The target was a bifunctional hydroxymethylpyrimidine kinase/phosphomethylpyrimidine kinase from Eubacteriales, possibly a single domain of it.

Target sequence: MVTPNLTEALILIGENLNNTNLNESNLVNIAKQVSNLGPSKVVITGIKIKDYIYNLSFDKNLDEAYFTSSPFNNISYSGTGDIFTSILTGMILNGHSLKNSVIKANNFISNVISYTSKFDTDRNDGVMFEMFLNELTN

Starting nanobody, numbered sequentially along the chain: EVQLVESGGGLVQPGGSLRLSCVGSGRGSSYEYMGWYRQAPGQEPEFLARIYPGDLTFYADSVKGRFTISRDLAKSTVYLQMDYLKPEDTAVYYCNAEERGRVDEAWGQGTQVTVSS

Computed backbone of the complex, before any changes:
């Protein structure tokens, strides 16, 4: 499984962001091309479209693509990408589908960001995720 | 669970236009996507269009260029503008949606579109 951001995904397939129209068909095609490099599971992160950030997941074995989104006005915190990837990996290793895994990971990160933003914390200090760790055991 | 209500179906001449509407009971920002399918008698349901927050859209090849999906977040409403209608577009049109953070889709009851002279 690989979890590149959009820029990394485009570099992997030899494309340029300036030449890419960000619609569903083109984004799914990017994920398919990344998967053709080897990994059967691909999650493209950080796709900004207007006021939203998307994650696009593709499972080659199911031929299944799925988008999750969060509002762009969510505050960006250090380490959320690593936490997101760790949740995905843990859920996949426990036998969950890629689709269910990205839904749960997106909800977890969104809840942690919402809670953390209430405390006027320096965004570079990371998120207060420790209070939400029990959500992952469900 | 989200409730979806379609409207705007009817009888139209070939080459004509219709705009379908679908109102969701939830807040517009609570949907991961909203979309449209159709089913003609004796056929499998056909995907037509889907719209995500931020107006990311996807169309089936069969309707690309003729149909346009759009939404109004404030009204929790998705639209399907159908232009250059053909007799083959005759079907029951269904709205669907998925709430953010859920895995199951909600479906409307459908609206009939008939394209005939």

All structures and binding effects described here came from computation, not from experiment.

## Round 1: positions 53 and 98

P to M at position 53, in CDR2, and E to Q at position 98, in CDR3, together outperformed the starting nanobody in silico. The start had no reliable docking arrangement. In the variant, M53 lay against target Y52 and hydrogen-bonded through its backbone to target Y54, while Q98 packed against and hydrogen-bonded to target Y66. Replacing proline frees a backbone NH, which may have helped, although neither substitution was tested alone. This design became the reference.

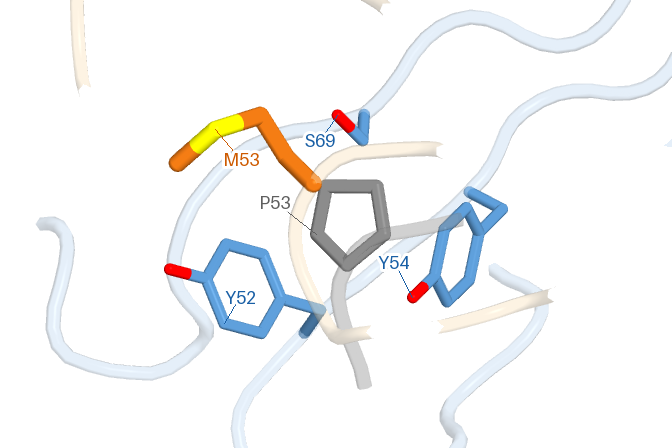
P to M at position 53 near target Y52, Y54 and S69, with the old side chain gray, the new one orange and target residues blue. These views use one predicted model apiece and draw its polar contacts as dashes; the text follows the consensus of the predictions, so the two can differ.

## Round 2: positions 33, 56 and 101

Y to F at position 33, L to Y at position 56 and G to D at position 101 underperformed in silico as a set. In CDR1, position 33 lost its faint contact with target Y66. In CDR2, Y56 kept the leucine's contacts with target Y54 and F67, reached L27 and I49, and hydrogen-bonded to the backbone of L22. D101, like the glycine, only grazed target I103 and N107. The added contacts did not explain the decline, and the reference was kept.

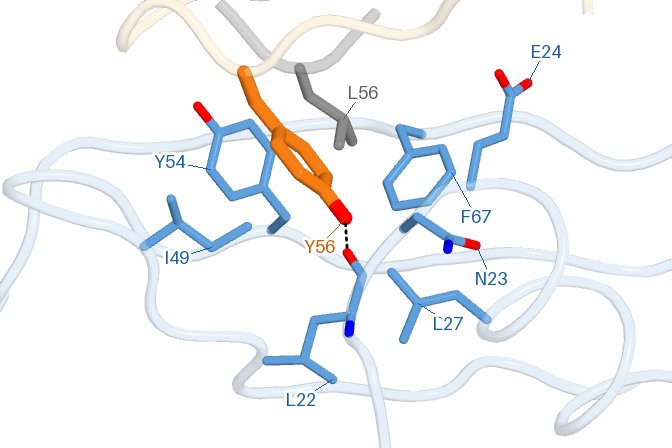
L to Y at position 56, with target L22, E24, L27, I49, Y54 and F67.

## Round 3: positions 52 and 100

With Y to F at position 52 and R to K at position 100, the nanobody underperformed the reference in silico. Binder Y52 had rested on target F67, and R100 had hydrogen-bonded to the side chain and backbone of target S69. The variant could not be placed with confidence. Both substitutions were conservative, but the missing hydroxyl or guanidinium may have mattered, and neither change was retained.

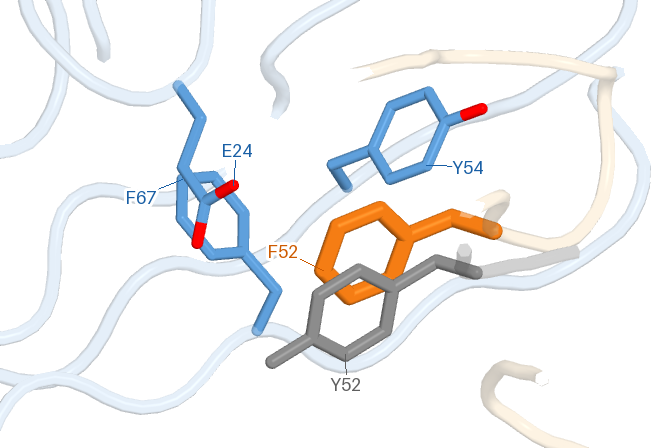
Y to F at position 52, with target E24, Y54 and F67.

## Round 4: position 33

Y to S at position 33 outperformed the reference in silico and was adopted. The tyrosine had only brushed target Y66, whereas the serine hydrogen-bonded to it. Binder E32, R50 and Y52 also came to pack against Y66, while Q98 let go of it. In this setting, the smaller side chain probably made room for its neighbors to gather around the target ring.

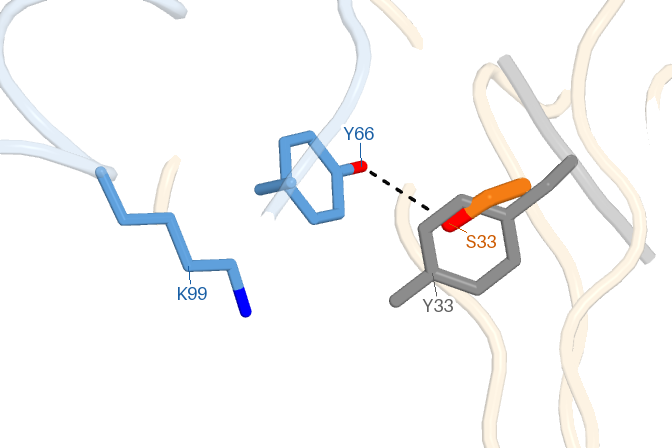
Y to S at position 33, with target Y66 and K99.

## Round 5: positions 52 and 57

A design carrying Y to H at position 52 and T to R at position 57 underperformed by a wide margin in silico. H52 stayed on target F67 and hydrogen-bonded to its backbone, but both this position and binder E32 lost touch with target Y66. T57 had bonded through its backbone to target E24, which R57 scarcely reached. Placing a positive charge near that glutamate thus produced no salt bridge, and the pair was dropped.

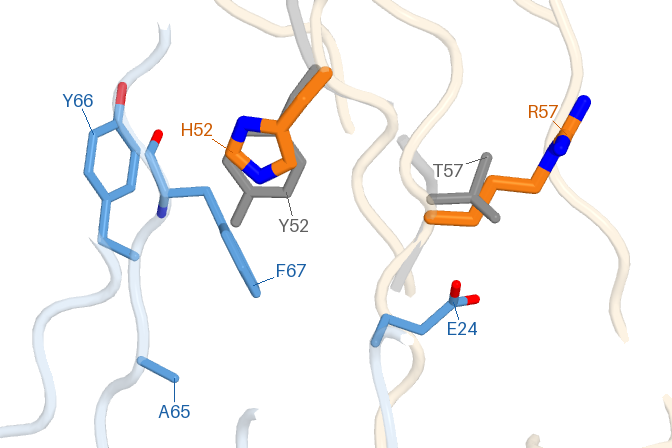
Y to H at position 52 and T to R at position 57, with target E24, A65, Y66 and F67.

## Round 6: positions 56, 100 and 101

L to I at position 56, R to S at position 100 and G to S at position 101 sharply underperformed in silico, leaving no dependable model of the complex. In the reference, which stood, L56 nestled against target E24, Y54 and F67, R100 bonded to the backbone of S69, and G101 skimmed the helix bearing I103. Isoleucine's earlier branching, serine's short reach or the loss of glycine's flexibility could each have contributed.

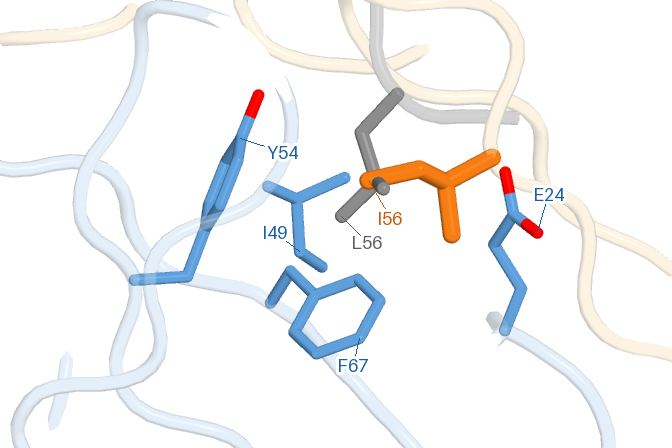
L to I at position 56, with target E24, I49, Y54 and F67.

## Round 7: positions 30 and 102

S to R at position 30 and R to E at position 102 gave a design that outperformed in silico and became the reference. Position 30 made no lasting contact before or after, and position 102 remained at the fringe of target I103. Nearby, the backbone of binder G101 gained a hydrogen bond to target K104, while E32 left Y66. A more acidic CDR3 may have suited the helix carrying target K99 and K104, but the direct contacts offered little explanation.

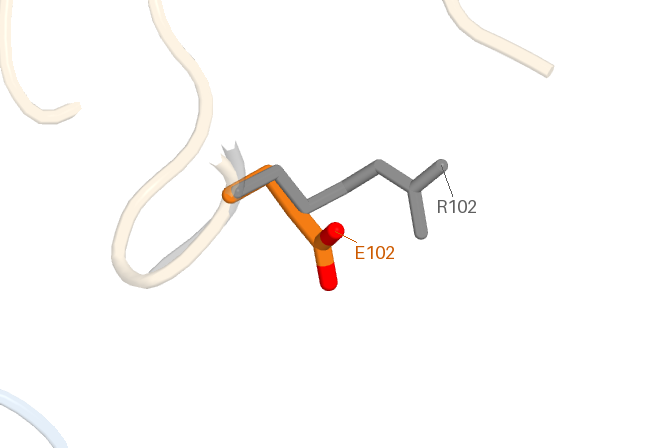
R to E at position 102, with no target residue close enough to be drawn.

## Round 8: position 104

On its own, D to P at position 104 heavily underperformed in silico. The aspartate had no stable contact with the target, yet the variant lost any confident placement. Proline restricts the backbone and may have reshaped CDR3 in a way this design could not accommodate. The reference kept D104.

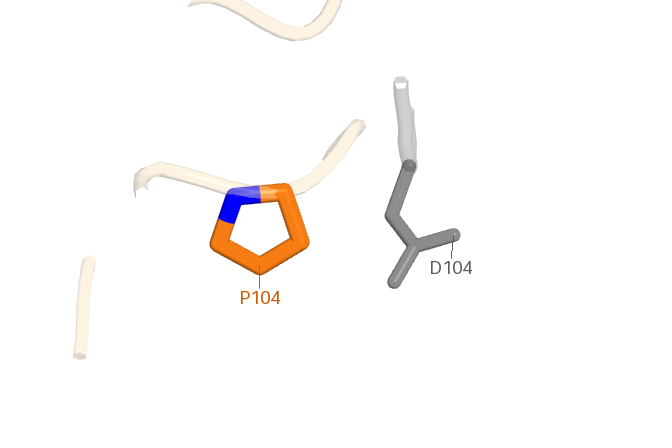
D to P at position 104, overlaid on the earlier design's pose, with no target residue near enough to show.

## Round 9: position 52

Y to L at position 52 greatly underperformed the reference in silico and was set aside. Binder Y52 had spanned target Y66 and F67, whereas the leucine lay against F67 and Y54. Binder S33 lost its hydrogen bond to Y66, L56 left E24, and Q98 switched its bond from K99 to Y66. This isolated substitution suggested that hydrophobicity was not enough, and that tyrosine helped hold the surrounding contacts in register.

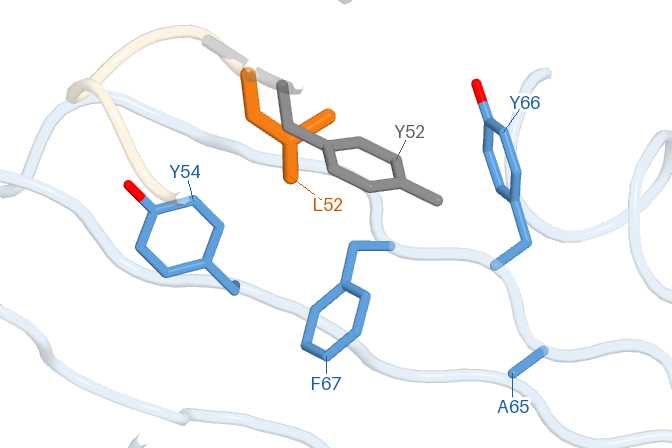
Y to L at position 52, with target Y54, A65, Y66 and F67.

## Round 10: positions 52 and 57

Pairing Y to R at position 52 with T to H at position 57 underperformed severely in silico. R52 stayed on target F67 and formed a salt bridge with E24, and binder D55 formed another with K50. However, position 52 left Y66, and H57 lacked the threonine's backbone bond to E24. Hydrogen bonds from binder S33, K64 and Q98 to target Y66, S25 and K99, respectively, also disappeared. The new charge pairs apparently could not compensate, and the reference remained.

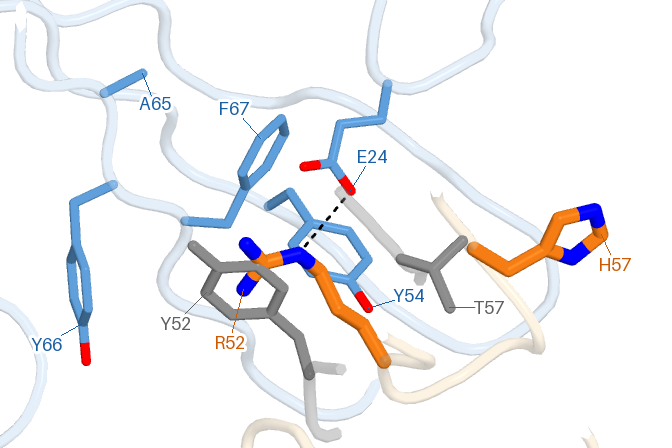
Y to R at position 52 and T to H at position 57, with target E24, Y54, A65, Y66 and F67.

## Round 11: positions 56 and 101

L to D at position 56 and G to N at position 101 also underperformed by far in silico, with no credible docking. The aspartate put a negative charge where leucine had met target Y54, F67 and the acidic E24, probably a poor match. The asparagine may have disturbed the backbone through which G101 bonded to target K104. Neither was carried forward.

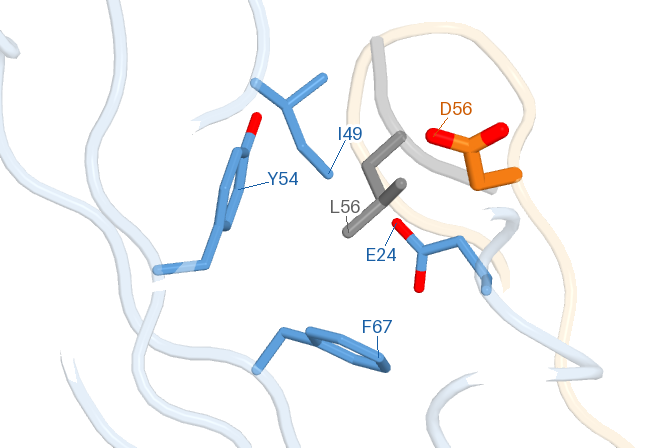
L to D at position 56, with target E24, I49, Y54 and F67.

## Round 12: positions 32, 50 and 100

E to L at position 32, R to G at position 50 and R to D at position 100 drastically underperformed in silico and were discarded. Binder E32 had packed along target T68 and S69, hydrogen-bonding to the serine's side chain and backbone. R100 had also bonded to S69, and R50 had leaned on Y66. Disturbing all these holds on one target strand plausibly explained why no convincing complex emerged.

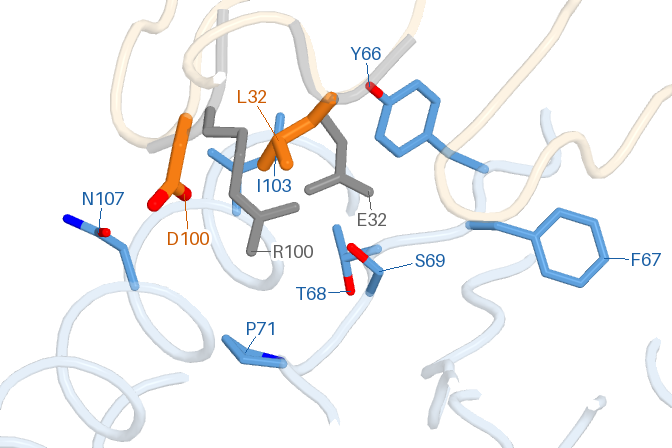
E to L at position 32 and R to D at position 100, overlaid on the earlier design's pose, with target Y66, F67, T68, S69, P71, I103 and N107.

## Round 13: position 33

S to F at position 33 underperformed in silico. The ring packed against target Y66 in place of the serine's hydrogen bond. Binder Q98 again shifted from K99 to Y66, V103 moved from K104 to I103, and K64 lost its bond to S25. In this background the extra bulk seemed to displace neighboring contacts, so the reference kept S33.

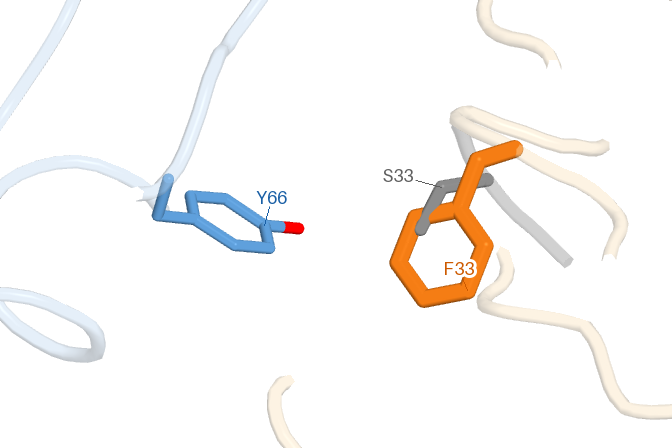
S to F at position 33, with target Y66.

## Round 14: positions 33, 54 and 104

S to F at position 33, G to A at position 54 and D to P at position 104 together outperformed the reference in silico and replaced it. F33 again traded a hydrogen bond for packing on target Y66, and P104, like the aspartate, made no persistent contact. G54 had hardly met target Y52 and Y54, but A54 packed against both and against I49, with backbone hydrogen bonds to target K50 and Y54.

Around it, binder D55 formed a salt bridge with K50, L56 moved from Y54 to I49, and Y52 exchanged packing on Y66 for a bond to the backbone of F67. Binder M53 lost its backbone bond to Y54. The alanine may have reseated CDR2, but it was never tested alone. Since F33 and P104 had each underperformed separately, their effects appeared to depend on context.

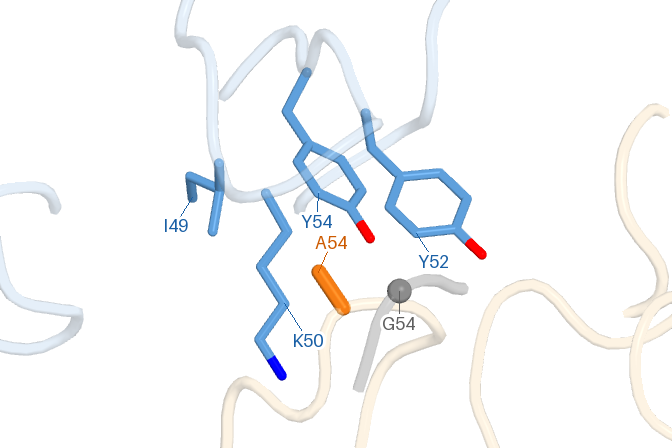
G to A at position 54, with target I49, K50, Y52 and Y54.

## Round 15: positions 52 and 58

The combination of Y to F at position 52 and F to R at position 58 underperformed badly in silico and yielded no trustworthy placement. Phenylalanine lacked the hydroxyl with which binder Y52 could bond to the backbone of target F67. Arginine introduced a charge where F58 had covered target E24, V28 and F67. Either could have been responsible, and the reference was unchanged.

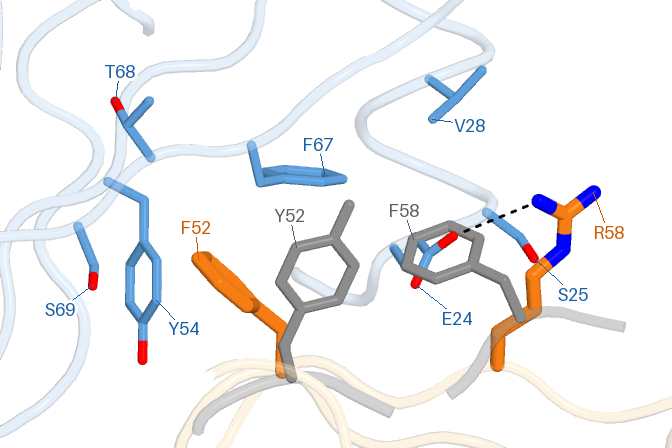
Y to F at position 52 and F to R at position 58, with target E24, S25, V28, Y54, F67, T68 and S69.

## The resulting design

The best design came from round 14 and carried R30, F33, M53, A54, Q98, E102 and P104. It far outperformed the starting nanobody in silico, although its predicted interface was only moderately confident.

Final sequence: EVQLVESGGGLVQPGGSLRLSCVGSGRGSRYEFMGWYRQAPGQEPEFLARIYMADLTFYADSVKGRFTISRDLAKSTVYLQMDYLKPEDTAVYYCNAQERGEVPEAWGQGTQVTVSS

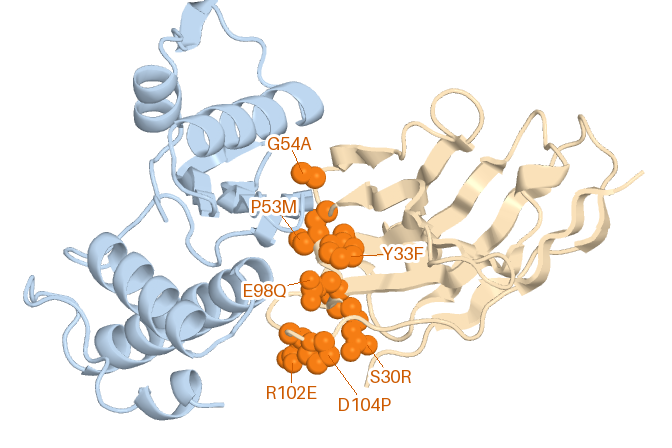
The whole final complex, with the target pale blue, the binder pale orange and side chains that differ from the start as orange spheres.

The predictions favored a CDR2 fitted closely to the target's aromatic strands. This meant tyrosine at binder position 52 and hydrophobic L56 and F58 around target F67, M53 against target Y52, and a small alanine at position 54 beside target I49, Y52 and Y54. Binder D55 paired with target K50, and the backbone of T57 held E24. Binder R50 and F33 covered target Y66, while E32 supplied polar bonds to S69. In CDR3, Q98 and the acidic E105 engaged target K99, V103 packed against N100 and K104, and the backbone of G101 bonded to N107.

The predictions argued against replacing binder Y52, most directly with leucine. They also disfavored changing L56, T57, F58, R100, G101, E32 or R50, though these were only altered in combinations. Extra contacts or salt bridges did not ensure better predicted binding, and F33 and P104 were favored only when introduced together with A54.